Side-chain changes in a minibinder against adenine DNA glycosylase

The target is an adenine DNA glycosylase from Alphaproteobacteria, or possibly one domain of it.

Target sequence: MRRTRFGRPGAFAGQGTQEGEATRTGRAFWIETRIAGEDHVWLVRRAGKGMLGGMRALPDDGWAARQDGHGEDLAQGPWEPAGRVAHIFSHFALDLRLAIHAGASPPEDLGEGEWWPLEKLDDAGLPTLFAKAARLALAHTGEDA

Starting binder sequence: MTFTKDELREMYLLALDRSYREVRAIRAAGTPGEARRIERVYAFYDRRNEWLERKYDEVEAAQ

A model of the two together, with the target as the first chain:
């Protein structure tokens, strides 16, 4: 056992170790459709009462401060990975993995939410985490052009 | 001076609204360099808003 206060607390060797801030993994899902000739994305409202409660967001796999997302797809695919967003919260870091639905039609039965026109995405009021994810999704689809 | 979590949330929402208003104005102007100016707006507000998120969580956890 080396000096425990630097690299590890020496005074705490027999009491256990303190861990740094946790890193959580999560997934967010980007689903497009066309309505009346205009591209739309599926947005949901965040539940809960925290900073982001009630704000629009991408659907996700249930990540939280103390829980990784379950990792399952939101609906039947195909899904293409479209990069990652790193986001630092007060008590955890989030590695948010973006998945883009690549099917010819959007999944059915997406639950509660709304189709939001991409042209007006700046009006959706997305919190920073999901705004970063949306920018990543748009860059991914633009690169395939 | 410390802020309440309600004040921090209000500051966050105002910063978000301002960022989107700035981006919309840049798009409406349609001048050369639009993409670079929008990127600068995002870079500024993303950093500020992430700081406000962390402060909100800190204040909430202290309650």
């Amino acid at each position: 056992m080396r000096r425990t206060r630097f690299g590890r607390p020496g005074a705490f060797a027999g009491q256990g170790t303190q861990e740094g801030e946790a890193t959580r993994t999560g997934r967010a899902f980007w689903i497009e459709t066309r309505i009346a000739g205009e591209d739309h994305v599926w947005l949901v409202r965040r539940a809960g009462k925290g900073m982001l409660g009630g704000m629009r967001a991408l659907p996700d796999d249930g990540w939280a401060a103390r829980q990784d997302g379950h990792g399952e797809d939101l609906a039947q695919g195909p899904w293409e990975p479209a990069g990652r967003v790193a986001h630092i919260f007060s008590h955890f870091a989030l590695d948010l993995r973006l998945a883009i639905h690549a099917g010819a039609s959007p999944p059915e039965d997406l639950g509660e939410g709304e189709w939001w026109p991409l042209e007006k995405l700046d009006d959706a009021g997305l919190p920073t985490l999901f705004a970063k994810a949306a920018r990543l999704a748009l860059a991914h689809t633009g690169e395939d052009a | 001076m410390t802020f309440t979590k309600d004040e921090l949330r209000e500051m966050y929402l105002l910063a978000l609204d301002r960022s989107y208003r700035e981006v919309r104005a840049i798009r409406a102007a349609g001048t050369p360099g639009e993409a670079r100016r929008i990127e600068r707006v995002y870079a500024f507000y993303d950093r500020r808003n992430e700081w406000l998120e962390r402060k909100y969580d800190e204040v909430e956890a202290a309650q």

The target's site includes a helical region bearing Asp122, Thr128, Lys132 and Arg135, the strand residues Met55 and His87, and loops carrying Met51, Ser90 and Gly125 to Pro127. The 63-residue minibinder meets it with two helices. All structures and outcomes here come from computation, and none has been measured. Each mutant is made from the running best, initially the starting binder, and compared with it.

1. Y20L/D57K is predicted to bind far more weakly. Tyr20, in the binder's first helix, lies against the target's Asp122 and Gly125 and hydrogen-bonds to the Leu126 backbone, while Asp57 in the second helix touches the target's Ser90. Leucine cannot supply that bond and lysine reverses a charge, but the mutant cannot be placed reliably and the two effects are not separable here.

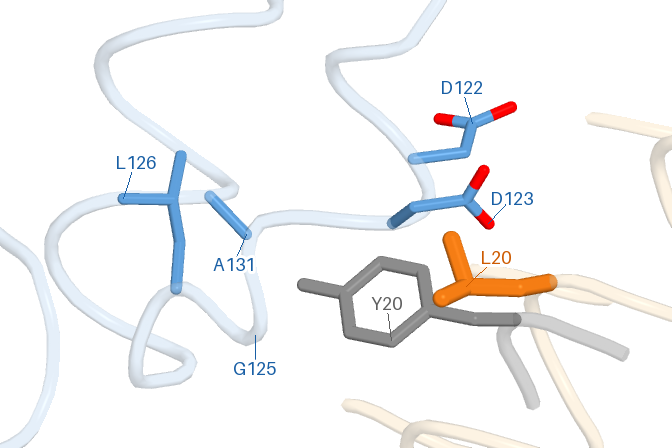
The Y20L change near the target's Asp122, Gly125 and Leu126, with the old side chain gray, the new one orange and target residues blue. The close-ups each come from a single predicted structure, whose polar contacts are dashed; the description keeps to bonds found in a majority of the models.

2. With R24H/E50L, the modelled interface deteriorates. In the first helix, Arg24 bonds to the target's Asp122 backbone and forms a salt bridge with Asp123, whereas the shorter histidine only grazes Asp122. In the second, leucine keeps Glu50's contact with the target's His87 but loses its salt bridge to Lys132. Either lost charge pair could account for the decline.

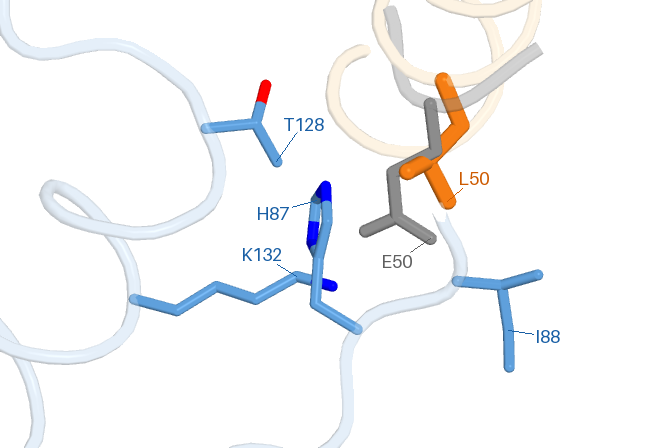
The E50L change beside the target's His87 and Lys132.

3. N49L leaves predicted binding essentially unchanged. Asn49, in the second helix, hydrogen-bonds to the target's Thr128, which leucine merely brushes. Binder Tyr12 also loses contact with target Leu52, and binder Asp46 its packing against Lys132. These losses appear tolerable in this design, but with no gain the change is dropped.

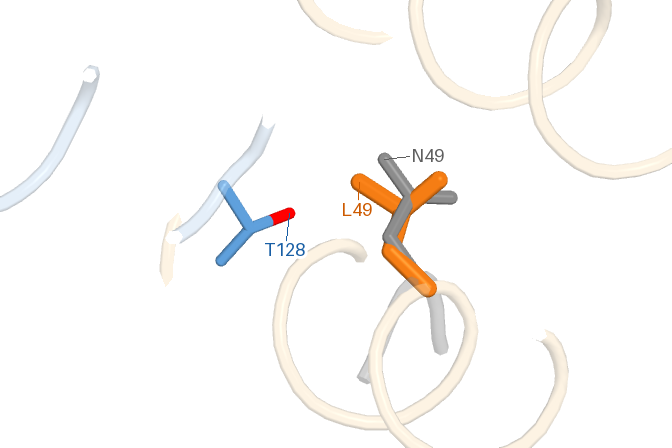
The N49L change beside the target's Thr128.

4. Y20W is predicted to strengthen binding. Tryptophan gives up tyrosine's bond to the target's Leu126 backbone and rests against Leu121 and Asp122. Binder Leu16 gains the target's Gly125 and Leu126, and binder Arg9 gains Met55, although some contacts go, including the salt bridge from binder Arg24 to Asp123. The broader ring probably repays these losses by covering more nonpolar surface. This mutant becomes the running best.

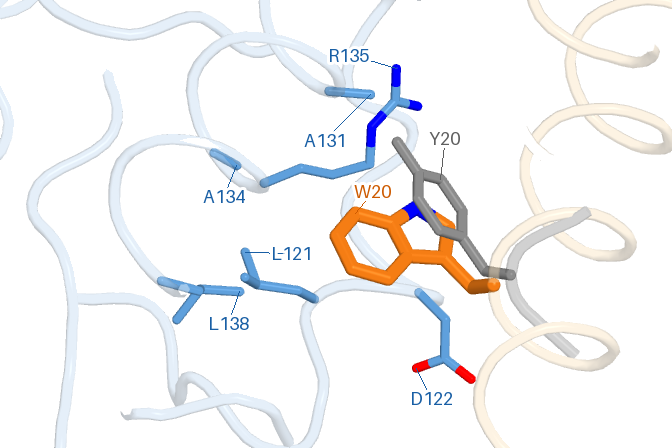
The Y20W change near the target's Leu121, Asp122 and Ala131, with the old binder laid onto the new pose.

5. Y42M/E50L is expected to be a much weaker binder. Both changes lie in the second helix, where Tyr42 leans on the target's Arg135 and Glu50 pairs with Lys132. An aromatic ring and a negative charge, both suited to basic neighbors, disappear together. No dependable binding mode emerges, and neither change can be blamed alone.

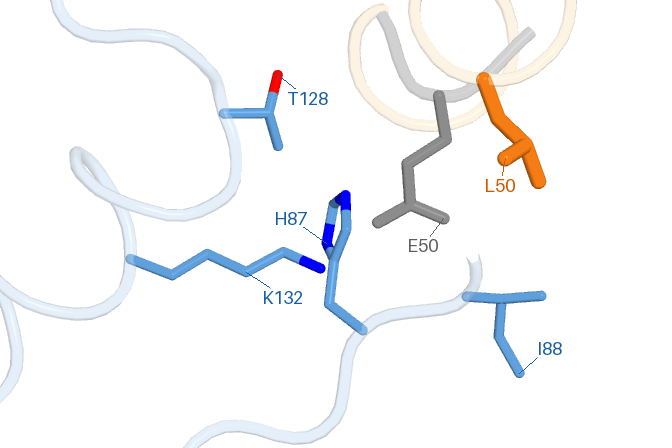
The E50L change with the target's His87, Thr128 and Lys132.

6. R9A sharply reduces predicted binding. Arg9, in the first helix, hydrogen-bonds to the target's Met51 backbone and lies along Met51 and Met55. Alanine makes no lasting contact, and binder Leu16 slips off the target's Gly125 and Leu126. Arginine seems to serve twice, packing with its long stem and bonding with its tip.

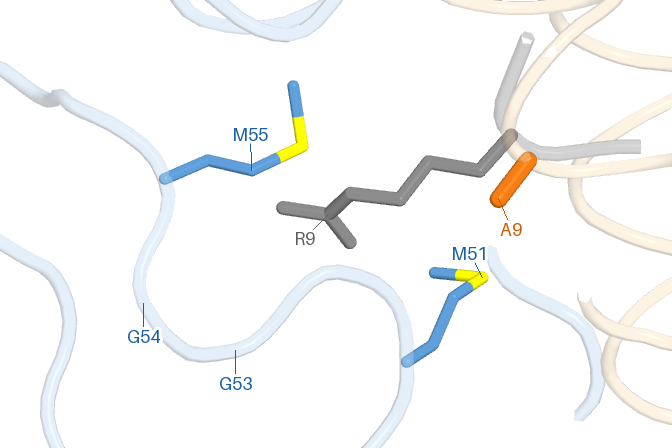
The R9A change near the target's Met51, Gly53 and Met55.

7. L52W is predicted to weaken binding greatly. The binder's Leu52, in the second helix, only skims the target's Met51, as does tryptophan. Elsewhere, binder Leu16 loses the target's Gly125 and binder Glu53 loses Met51. The large ring may disturb its neighbors, but the contacts do not explain so large an effect.

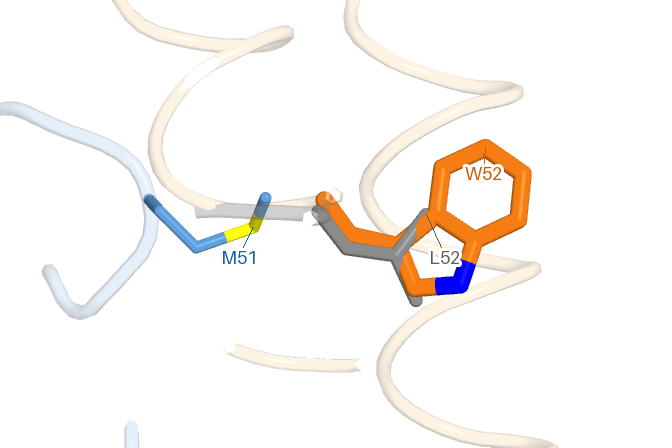
The L52W change beside the target's Met51.

8. For D46N/E50D, predicted binding is greatly reduced. In the second helix, Asp46 touches the target's Thr128 and Lys132 and forms a salt bridge with Arg135, while Glu50 bridges to Lys132. The model finds no convincing placement for the mutant. Although the changes look conservative, one removes a charge and the other shortens a side chain, so both charge and reach may matter.

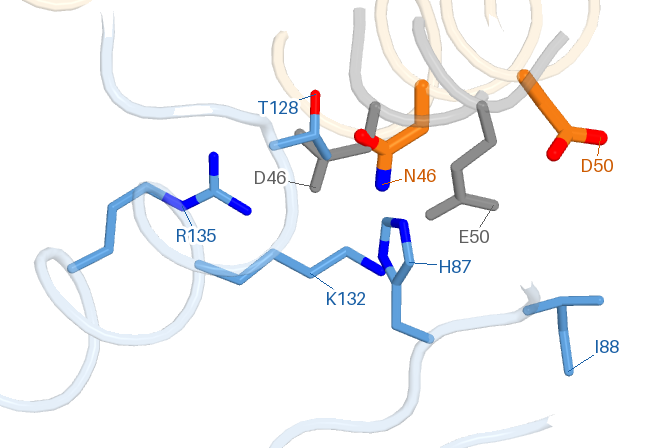
The D46N/E50D changes near the target's His87, Lys132 and Arg135, with the mutant laid onto the earlier design's pose.

9. The L16R/L52N mutant is predicted to bind much more weakly. Leu16, in the first helix, nestles against the target's Gly125, Leu126 and Pro127. Arginine bonds to the Leu126 backbone and touches Ala131, but brings its positive charge close to the target's Arg135. Binder Asn52, like leucine, hardly meets Met51. Repulsion and lost nonpolar packing at position 16 are plausible causes, though that change is not isolated.

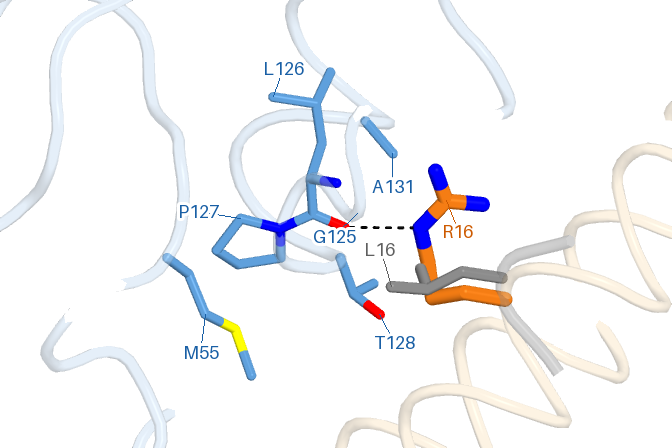
The L16R change among the target's Gly125, Leu126, Pro127 and Ala131.

10. With D57K alone, the modelled interface deteriorates severely. In the running best, Asp57 hydrogen-bonds to the target's Ser90; lysine keeps the contact without the bond. Binder Leu13 gains the target's Met55, while binder Leu16 loses Gly125. A short hydrogen-bond acceptor appears to suit this spot, and the same change may have contributed to the result for mutant 1.

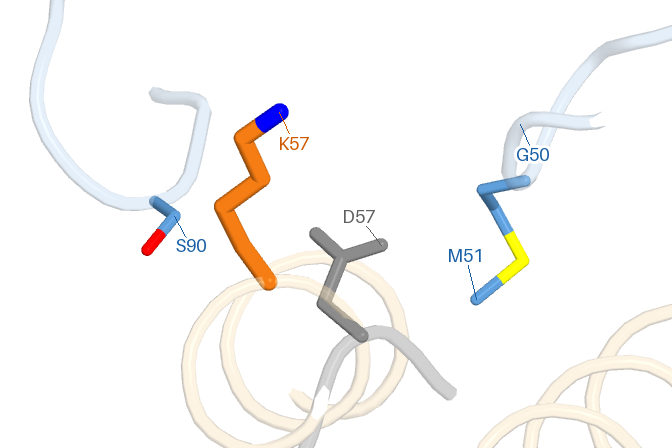
The D57K change near the target's Gly50, Met51 and Ser90.

11. L13W/D46W is expected to be a far weaker binder. Leu13, in the first helix, has only glancing contact with the target's Met55 and Gly125, while Asp46 pairs with Arg135. The mutant has no reliable modelled position on the target. Crowding by either ring, or loss of the salt bridge, could be responsible.

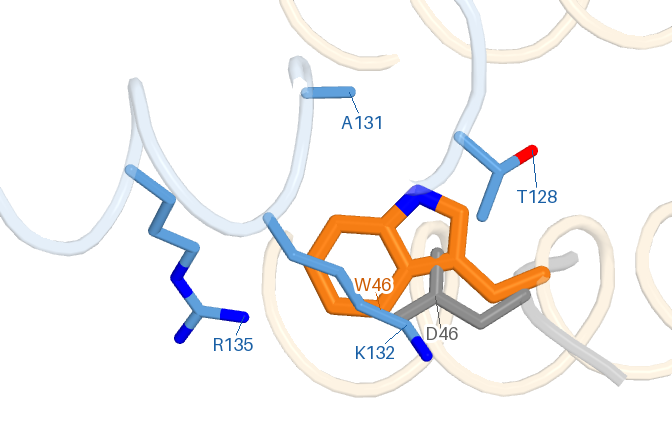
The D46W change near the target's Thr128, Lys132 and Arg135.

12. After L52Y, predicted binding is about the same. Tyrosine, like leucine, makes only slight contact with the target's Met51, and binder Leu13 picks up Met55. Position 52 therefore accepts one aromatic ring although tryptophan fares badly, perhaps because of size or shape. The running best stays as it is.

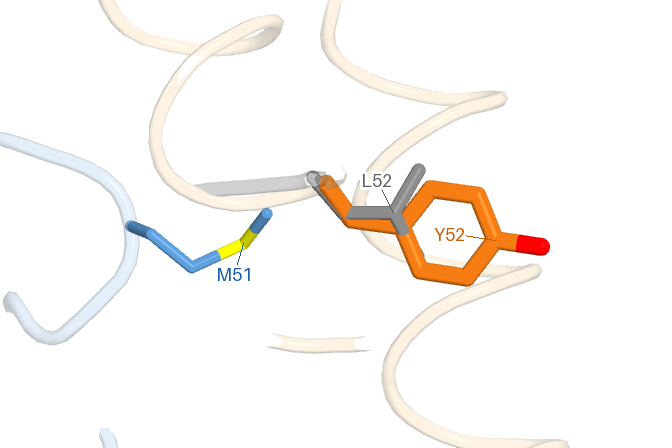
The L52Y change beside the target's Met51.

13. Y12I is predicted to weaken binding substantially. Tyr12, in the first helix, touches the target's Met51, Met55 and Pro127 and hydrogen-bonds to both the backbone and side chain of Thr128. Isoleucine retains only Met51, and the contacts of binder Leu13 and Leu16 rearrange. Tyrosine's length and hydroxyl apparently let it span this surface in a way that a short nonpolar group cannot.

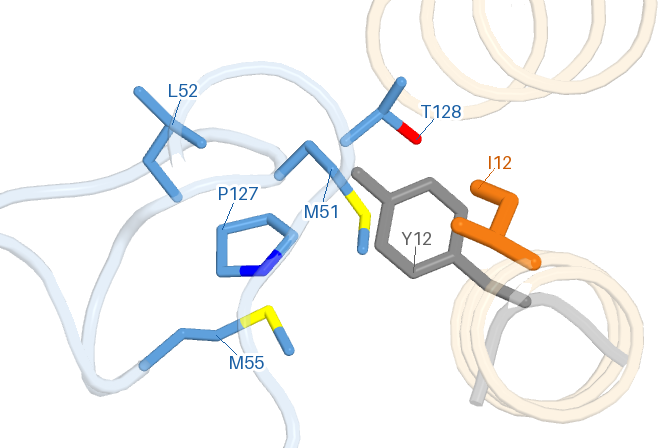
The Y12I change among the target's Met51, Met55, Pro127 and Thr128.

14. With G33D/F44Y, the modelled interface improves. Position 33 lies in a binder loop and position 44 in the second helix, and neither has a persistent target contact before or after. The contacts thus offer no explanation; an effect on the binder's own fold is possible, but cannot be assigned to either change. Both join Trp20 in the running best.

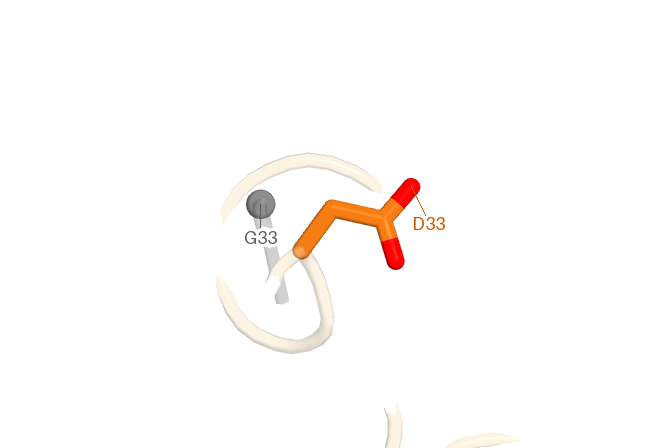
The G33D change, with no target residue near enough to be drawn.

15. N49L, made on this running best, is predicted to bind far more weakly. Binder Asn49 still hydrogen-bonds to the target's Thr128, but now the leucine mutant cannot be positioned with confidence. The same change is neutral in mutant 3, before Y20W and G33D/F44Y, so its cost seems to depend on the rest of the binder.

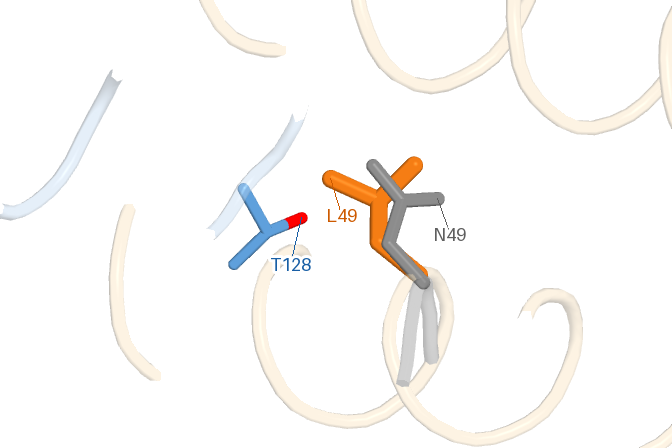
The N49L change next to the target's Thr128.

16. Predicted binding falls steeply with E50P/E60Q. Both sit in the second helix, Glu50 against the target's His87 and Lys132, and Glu60 just within reach of Lys49 and Gly50. No trustworthy complex results. Proline removes a salt bridge and tends to break helices, making it the likelier cause, though it is not tested alone.

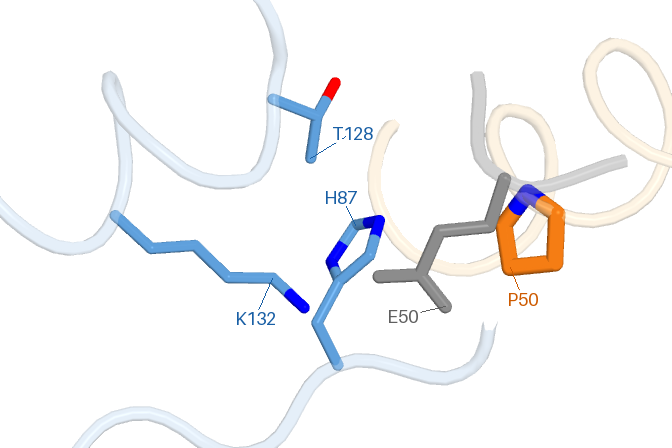
The E50P change near the target's His87 and Lys132, with the mutant laid onto the earlier design's pose.

17. R9L/R54T is expected to be a much weaker binder. Arg9 here bonds to the target backbone at Met51 and Gly53, whereas leucine scarcely reaches Met51; binder Leu16 also loses Leu126. In the second helix, Arg54 and its replacement both just brush the target's Ser90. Together with R9A, this suggests that losing Arg9 is the main cost.

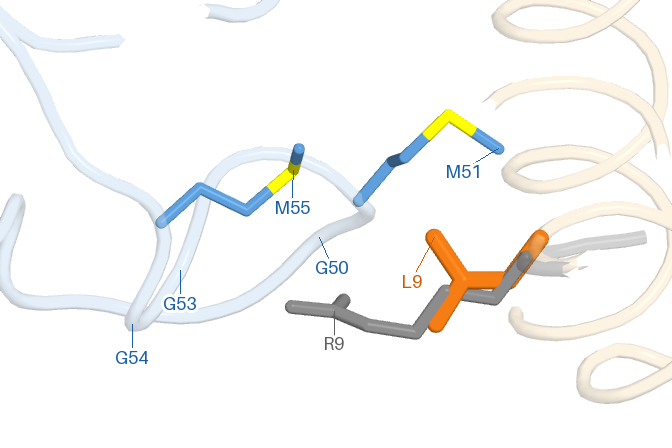
The R9L change near the target's Met51, Gly53 and Met55.

18. D17G is predicted to bind more tightly. Asp17, in the first helix, sits close to the like charge of the target's Asp123. Glycine only lightly touches Asp122, but binder Trp20 now also reaches the target's Ala131, Ala134 and Leu138. Removing the side chain probably relieves repulsion and lets the ring settle more fully. The change is kept.

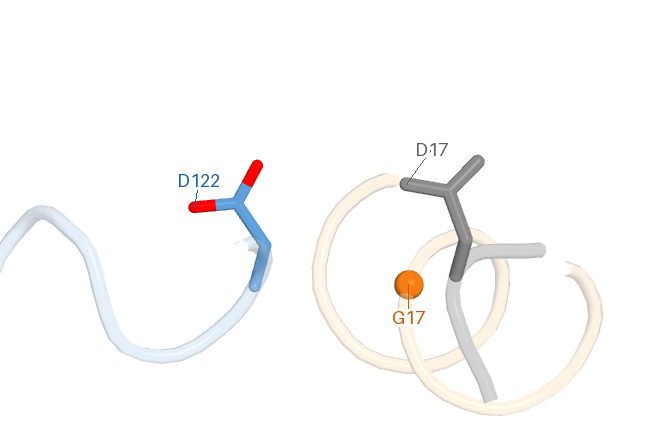
The D17G change beside the target's Asp122.

The best design overall is mutant 18, which carries D17G/Y20W/G33D/F44Y. It has a confidently modelled interface and is predicted to bind far more tightly than the starting binder.

Final binder sequence: MTFTKDELREMYLLALGRSWREVRAIRAAGTPDEARRIERVYAYYDRRNEWLERKYDEVEAAQ

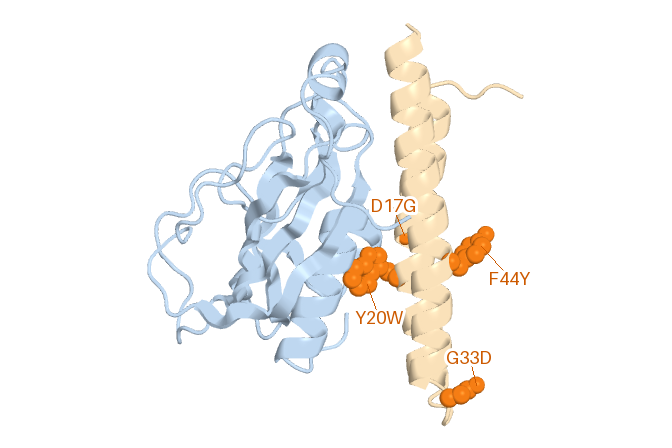
The whole final complex, with the target pale blue, the binder pale orange and the side chains that differ from the start as orange spheres.

On the binder's first helix, the predictions favor arginine at 9 to bond with the target's Met51 and Gly53 backbone, tyrosine at 12 to span from Met51 to Thr128, and nonpolar leucine at 16 against Gly125 to Pro127. Position 20 favors tryptophan, which covers the target's Leu121, Ala131, Ala134 and Leu138. In the final model, binder Arg21 and Arg24 pair with the target's Asp122, and binder Arg27 with Asp144, although none is tested singly.

On the second helix, the predictions favor keeping Asp46 and Glu50 opposite the target's Arg135 and Lys132, and Tyr42 against Arg135, on evidence from paired changes. They also favor short polar side chains at 49 and 57, asparagine for the target's Thr128 and aspartate for Ser90. Asp33 and Tyr44 are favored as a pair, away from the interface.

The predictions argue against placing like charges together, as with binder Asp17 near the target's Asp123 and probably binder Arg16 near Arg135. They also disfavor shortening Arg9 or Tyr12, lysine at 57, tryptophan at 52 and, less certainly, proline within the second helix.